Trial by trial: a helical minibinder against the flagellar chaperone FliS

The target was the flagellar export chaperone FliS from a member of the Methylophilaceae, a protein whose family escorts flagellin before its export. The sequence used may be only one domain of it.

Target sequence: MFGTQTLGVQAYARIGLETGVAASNPHQLIVMLYDGALTACRSALVRLQSQDLGQKSADLSKAIIIIENGLRQSLDKEAGGSLADSLDSLYGYMVDKLFRANLDNDRAAIEEVIALLADIRGAWLAIATPAMPASGLAAYAAPSTANAPFRA

The binder was a minibinder of 92 residues.

Starting design: SHAELVARYASALRTLAADYDEKMRERGLDGARRRFLSVADRQIDALPYLPTNTEFLKRLVGFVQIDDVLDQVDDDDEAVARINATLDWLEQ

Every structure, contact and outcome described here was computed by a model; nothing was measured in a laboratory, and whether any of these designs really binds is unknown.

The starting design met the target mainly through its helices 1 and 3, with a smaller contribution from helix 4. On helix 1, L5 lay against the target's Q73, A12 against I65 and N69, T15 against I65, and L16 against K62 and I65. R8 hydrogen-bonded to Q73, and Y9 to the backbone of N69. On helix 3, L57, L60 and V61 formed a greasy stretch over the target's L29, M32, L33 and G70, while V64 rested on K62 and I66. Around that core sat charge: the binder's D67 and D68 both formed salt bridges with the target's K62, and D71 formed one with R47, although D71 also lay near the target's D59, an acid like itself. N53, at the start of helix 3, hydrogen-bonded to S74. On helix 4, R82 packed against A13 and W89 against T19 and G20. Each trial below was judged against the working design, meaning the best design up to that point.

Trial 1 combined two replacements, R8Q+R82Y. R8, on helix 1, had hydrogen-bonded to the target's Q73, and R82, on helix 4, had packed against A13. The predicted affinity was higher, and the pair became part of the working design. Q8 now made only light contact with N69 and Q73, while Y82 packed against the target's Y12. L57 also gained contact with I30, and the binder's K23 no longer sat close to the target's R47, a positive charge like its own. Losing that crowding of like charges may have helped, but the two replacements came together and neither can be given the credit.

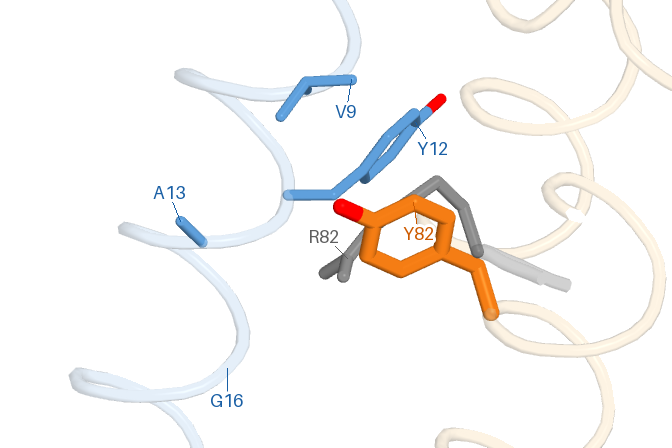
Close-up of R82Y, with the old side chain in gray, the new one in orange and the target's V9, Y12, A13 and G16 in blue. Each close-up shows one of several predicted models, with close polar atoms joined by dashes; some don't hold up in repeat predictions, and the text doesn't count them.

Trial 2 was a single replacement, L16W, in the middle of helix 1. The leucine had packed against the target's K62 and I65, one long side chain and one greasy one. By the model, the tryptophan version was far less likely to bind, so the working design kept L16. The complex could not be placed with any confidence, which leaves no new contacts to read. The likeliest reason is size: tryptophan is much bulkier than leucine, and this spot was already filled.

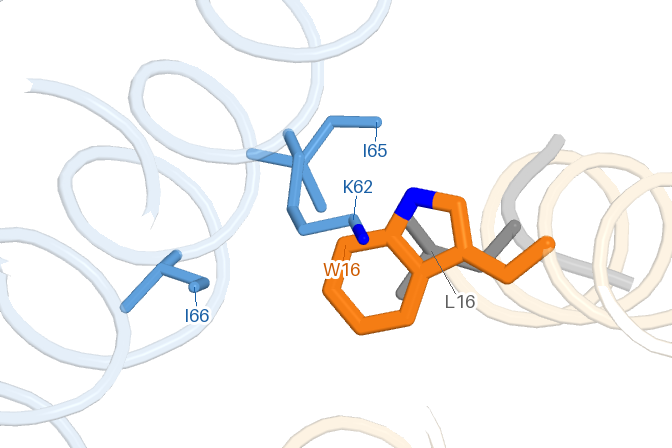
Close-up of L16W beside the target's K62, I65 and I66.

Trial 3 paired T52S+N53P where a loop leads into helix 3. T52 had no steady contact with the target, and N53 only brushed A141. Predicted affinity came out about level, and the working design was left unchanged. Neither S52 nor P53 held a steady contact, the binder settled in a slightly different pose, and Y82 lost its packing on Y12. Since both old residues had touched the target so little, a small effect is unsurprising.

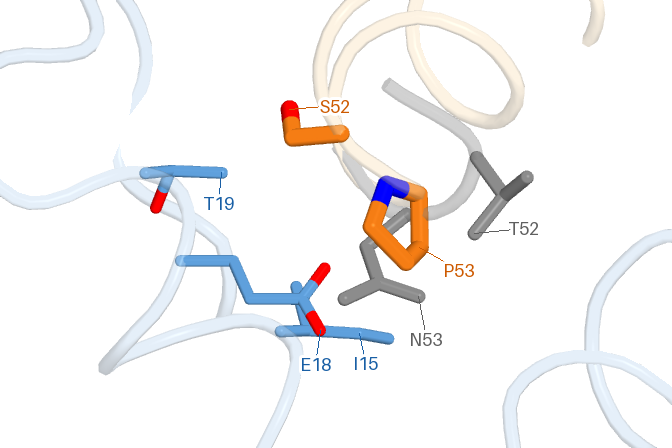
Close-up of N53P and T52S, with the old binder laid onto the new pose and the target's I15, E18 and T19 shown.

Trial 4 tested F56Y on helix 3. The phenylalanine had no steady contact with the target, and the replacement added only a hydroxyl to the same aromatic ring. The model rated the new version more likely to bind, and Y56 joined the working design. Y56 made no steady contact either. The pose shifted around it: N53 gained a hydrogen bond to the backbone of S74, and Y82 moved from Y12 to L17, while Y9 lost its hydrogen bond to the backbone of N69. Those contacts do not plainly explain the gain, though tyrosine's extra polarity may suit a position that is not buried against the target.

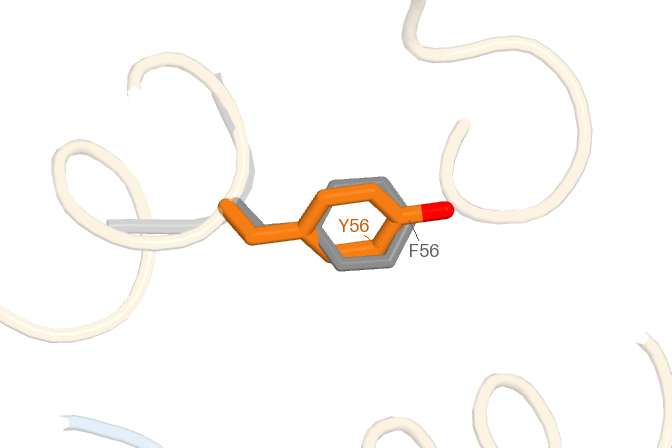
Close-up of F56Y, where no target residue is close enough to be shown.

Trial 5 was D71T, toward the far end of helix 3. In the working design this aspartate's one noted contact was an awkward one, its negative charge lying near the target's D59. Predicted affinity was lower with threonine, and D71 stayed. T71 had no steady contact, the pose moved, and Y82 let go of L17. Relief from a clash of like charges might have been expected to help, so the contacts do not explain this loss. One possibility is that the acid was still favored by the positive charge of R47 nearby, which it had paired with in the starting design.

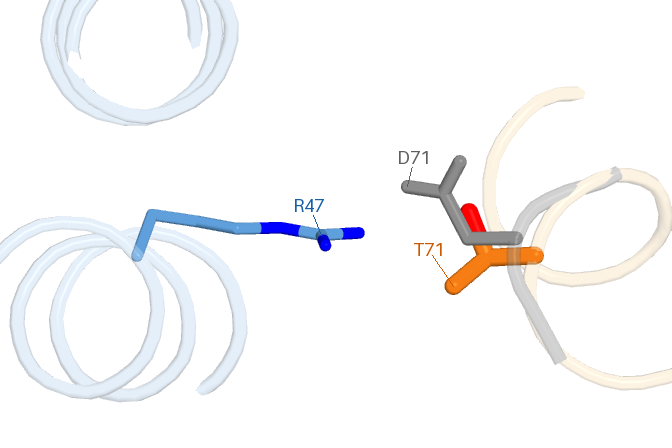
Close-up of D71T near the target's R47.

Trial 6 was Y9R on helix 1. By this point the tyrosine packed on the target's N69 without its earlier hydrogen bond. With arginine there, the model considered the design more likely to bind, and R9 was carried forward. The arginine only grazed N69, Q73 and S74, but in the shifted pose N53 now packed on S74 and L57 on L33. All three residues near R9 are polar, so a charged, polar side chain may be more at home beside them than an aromatic ring.

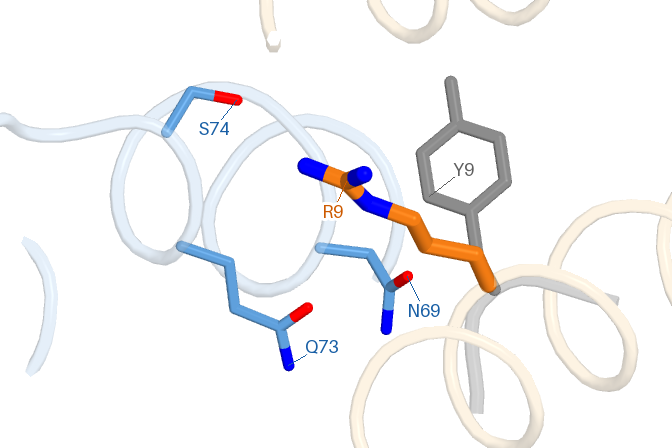
Close-up of Y9R beside the target's N69, Q73 and S74.

Trial 7 made two replacements on helix 3, L57T+V64L. L57 had packed on the target's L29, L33, G70 and S74, and V64 on K62 and I66. The predicted affinity fell, and the working design kept both original residues. T57 held on to L29 and L33 but lost G70 and S74, while L64 touched the same two residues as the valine had. Elsewhere, L16 lost its packing on K62. Threonine is smaller and more polar than leucine, which probably suits this greasy patch less well, although the trial does not separate the two changes.

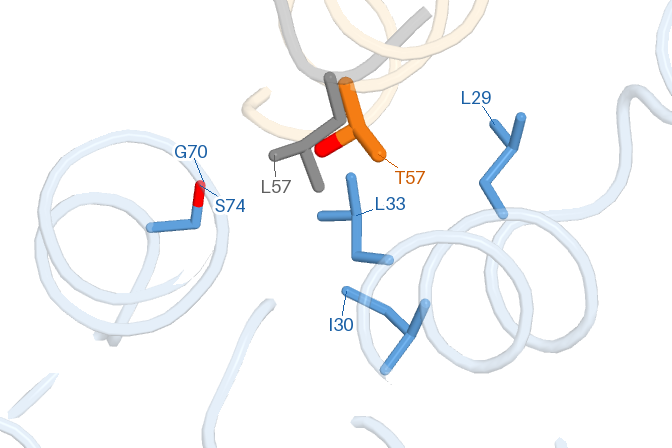
Close-up of L57T with the target's L29, I30, L33, G70 and S74.

Trial 8 joined R9G+D19Y, both on helix 1. R9 had lightly touched N69, Q73 and S74, and D19 had lightly touched A58. The outcome was a large drop: the model judged this version far less likely to bind, and it was set aside. G9 kept only a faint contact with F150, whereas Y19 packed on A58 and S61. Y56 gained packing on N69 and a hydrogen bond to its backbone, while L57 lost L33. New contacts evidently did not rescue the design. Glycine has no side chain to offer the polar patch and tends to loosen a helix, which may have contributed, but the tyrosine could equally be at fault.

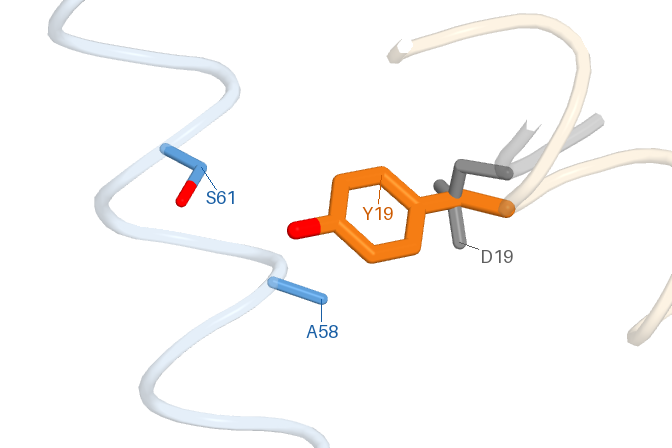
Close-up of D19Y beside the target's A58 and S61.

Trial 9 was Y20F on helix 1, the removal of a single hydroxyl. Y20 had only grazed the target's K62. Predicted affinity was essentially unchanged, and the working design kept its tyrosine. F20 had no steady contact, and V64 lost its packing on K62. A side chain that contributed so little at the interface had little to lose.

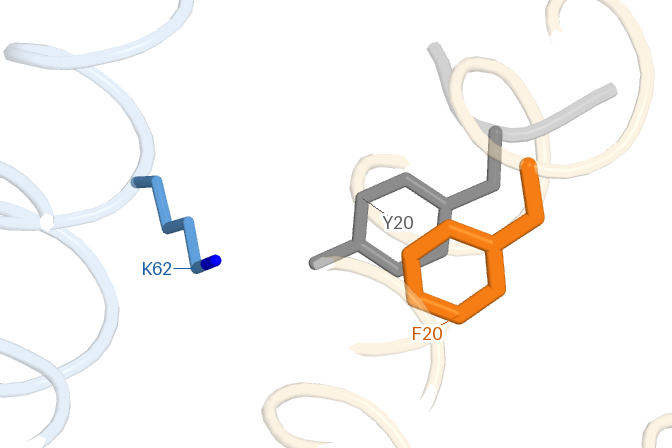
Close-up of Y20F near the target's K62.

Trial 10 brought together Q8S+T52W, one on helix 1 and one in the loop before helix 3. Q8 had hydrogen-bonded to the target's Q73, and T52 had packed on P143. This version was predicted to bind far more weakly, and nothing was adopted. On paper the local contacts looked sound: S8 hydrogen-bonded to both N69 and Q73, W52 still packed on P143, and T54 and Y56 gained contacts with P26 and N69. L16, however, lost K62. The contacts do not account for so large a fall, nor do they show which replacement caused it.

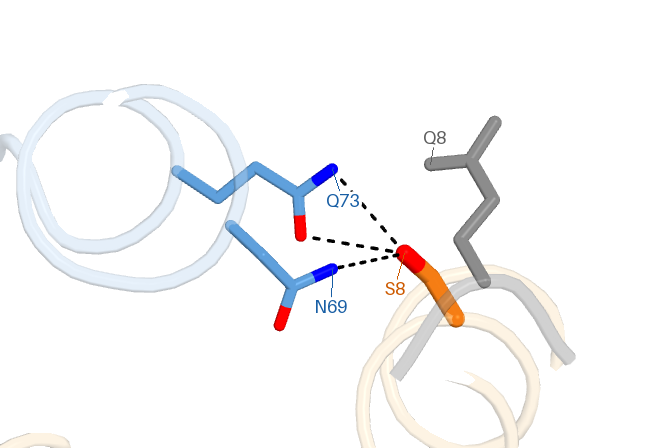
Close-up of Q8S beside the target's N69 and Q73.

Trial 11 was N53Q, at the start of helix 3. The asparagine had packed on S74 and hydrogen-bonded to its backbone. The model saw no real difference in affinity, and N53 was retained. Q53 kept the packing but not the hydrogen bond, and L57 lost L33 as the pose shifted. Glutamine carries the same amide group on a longer chain, so a similar result is plausible.

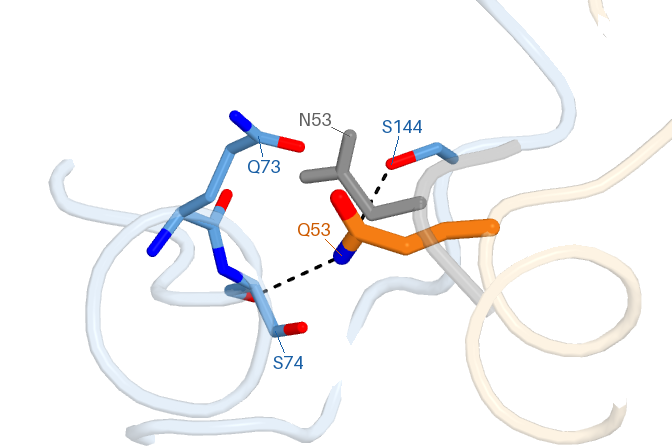
Close-up of N53Q with the target's Q73, S74 and S144.

Trial 12 was Y82W on helix 4, exchanging one large aromatic side chain for another. Y82 had packed on the target's Y12 and I15. The two versions were predicted to be about equally likely to bind, so the tyrosine remained. W82 kept I15 and exchanged Y12 for L17. The similar character of the two rings probably explains why so little changed.

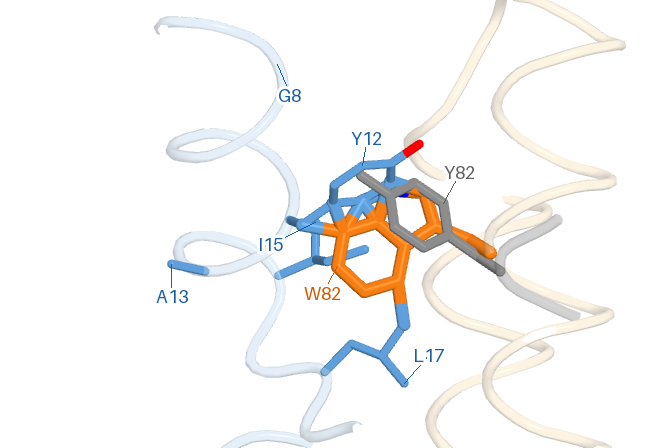
Close-up of Y82W with the target's G8, Y12, A13, I15 and L17.

Trial 13 combined Q8M+L16V on helix 1. Q8 had hydrogen-bonded to Q73, and L16 had packed on K62 and I65. Predicted affinity dropped sharply, and both old residues stayed. M8 only brushed N69 and Q73, V16 kept I65 but lost K62, and V64 lost K62 too. A greasy methionine cannot replace the amide's hydrogen bond, and valine is shorter than leucine; either loss could matter, and the trial cannot apportion them.

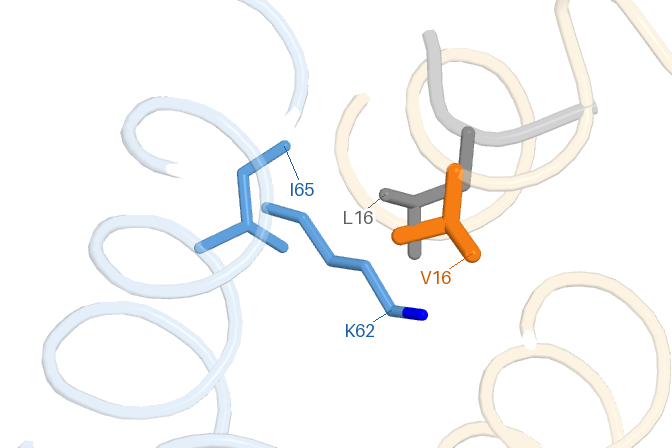
Close-up of L16V beside the target's K62 and I65.

Trial 14 was Q72H on helix 3. The glutamine had only a glancing contact with the target's T39. The predicted affinity hardly moved, and Q72 was kept. H72 touched T39 and V9, both lightly. One polar side chain had replaced another at the margin of the interface, which fits the flat result.

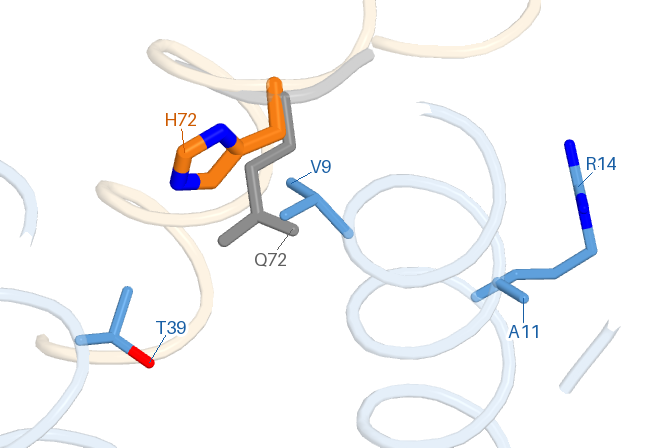
Close-up of Q72H with the target's V9, A11, R14 and T39.

Trial 15 paired Y56R+D67E on helix 3. Y56 had lightly touched N69 and G70, while D67 had packed on K62 and formed a salt bridge with it. The model made this version far less likely to bind, and the working design stood. E67 preserved both the packing and the salt bridge, but R56 had no steady contact, and T15 lost I65 as the pose shifted. Losing the aromatic ring at position 56 is one plausible cause, though the longer acid at 67 cannot be cleared.

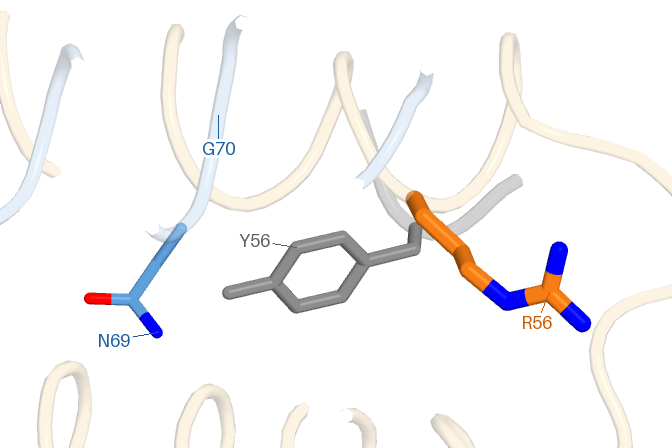
Close-up of Y56R beside the target's N69 and G70.

Trial 16 combined E26R+Y82R, with the second restoring the residue the starting design had carried on helix 4. E26, near the end of helix 1, had no steady contact, and Y82 had packed on Y12 and I15. Predicted affinity was higher, and both arginines entered the working design. R26 lightly touched the target's Q55, and R82 only grazed L17. N53 now hydrogen-bonded to S74 itself rather than to its backbone, and L57 exchanged S74 for I30. The firm aromatic packing at position 82 was evidently dispensable in this combination, but the contacts do not show which arginine helped.

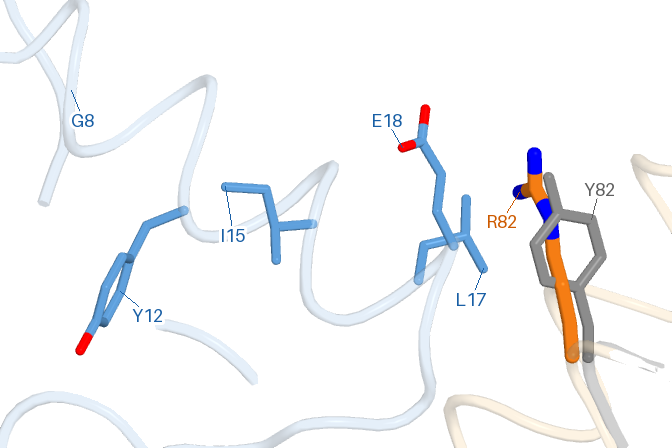
Close-up of Y82R with the target's G8, Y12, I15, L17 and E18.

Trial 17 tested L16F+D67Q. L16 had packed on K62 and I65, and D67 had packed on K62 with a salt bridge. The model predicted weaker binding, and neither replacement was taken up. F16 touched the same two residues as leucine, and Q67 still packed on K62, but the salt bridge was gone. N53 also lost its contacts with S74. Glutamine carries no charge to pair with the lysine, a likely part of the cost, though phenylalanine may share it.

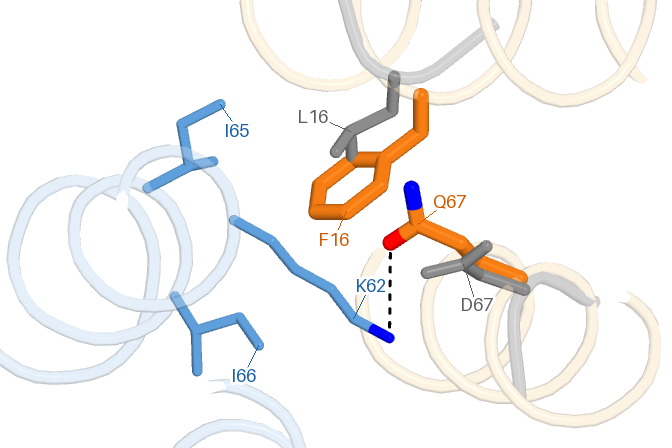
Close-up of L16F and D67Q with the target's K62, I65 and I66.

Trial 18 was V64T on helix 3. The valine had packed on the target's K62 and I66. The predicted affinity was about the same, and the valine stayed. T64 kept both contacts, and its backbone gained a hydrogen bond to K62. Y56 also gained packing on N69 and a hydrogen bond to it, but D67 now lay near D59, acid beside acid. Threonine and valine are close in size, which may be why the packing survived.

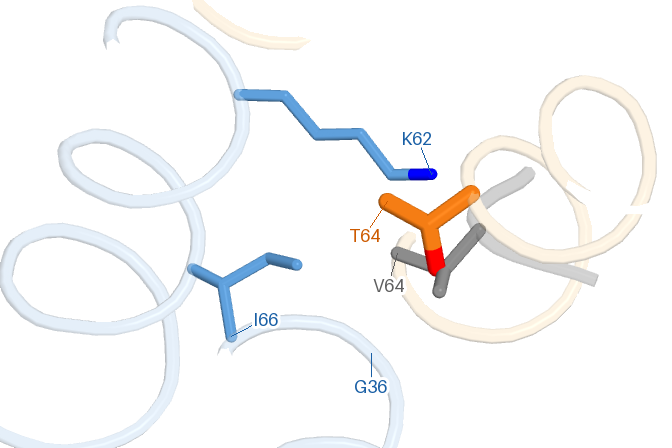
Close-up of V64T with the target's G36, K62 and I66.

The best design overall was therefore the one that emerged from trial 16. It differed from the starting design by R8Q, Y9R, E26R and F56Y, with position 82 back at arginine, and its predicted affinity was far higher than the starting design's.

Final design: SHAELVAQRASALRTLAADYDEKMRRRGLDGARRRFLSVADRQIDALPYLPTNTEYLKRLVGFVQIDDVLDQVDDDDEAVARINATLDWLEQ

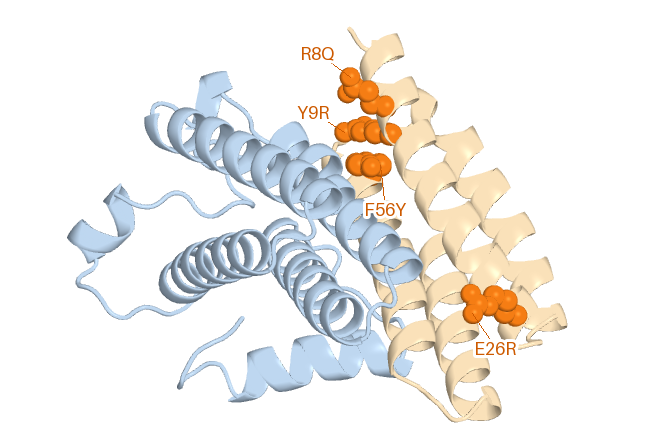
The whole final complex, with the target in pale blue, the binder in pale orange and the side chains that differ from the starting design as orange spheres.

The modelled interface of this design was a confident one, and together with the trials it suggests what this part of FliS wants from a binder. The center is greasy. L57, L60 and V61 of the binder cover the target's L29, I30, M32 and L33, and the predictions favor keeping them hydrophobic; threonine at 57 came with a loss, although alongside another change. Position 64 is more tolerant, since valine and threonine did about equally well.

Position 16 favors leucine, against K62 and I65. Tryptophan alone was far worse, and valine and phenylalanine both appeared in weaker designs, each with a second replacement. The target's K62 calls for negative charge: D67 and D68 both pair with it, and the neutral glutamine at 67 came with a loss, again in company. Position 71 favors an acid over threonine, with R47 as its partner in the final model, despite the nearby D59.

Along the target's polar strip of N69, Q73 and S74, the predictions favor polar side chains: arginine over tyrosine at position 9, and glutamine at 8, where serine and methionine appeared only in much weaker pairs. At 56, tyrosine was preferred to phenylalanine, while arginine arrived in a far weaker pair. Positions 20, 53 and 72 tolerated the changes tried, and 82 accepted tyrosine or tryptophan equally, with arginine in the best design. What to avoid, on this evidence, is oversized bulk at 16, loss of the acid at 71, and counting new contacts as proof of improvement: several designs gained them and were still predicted to bind less well.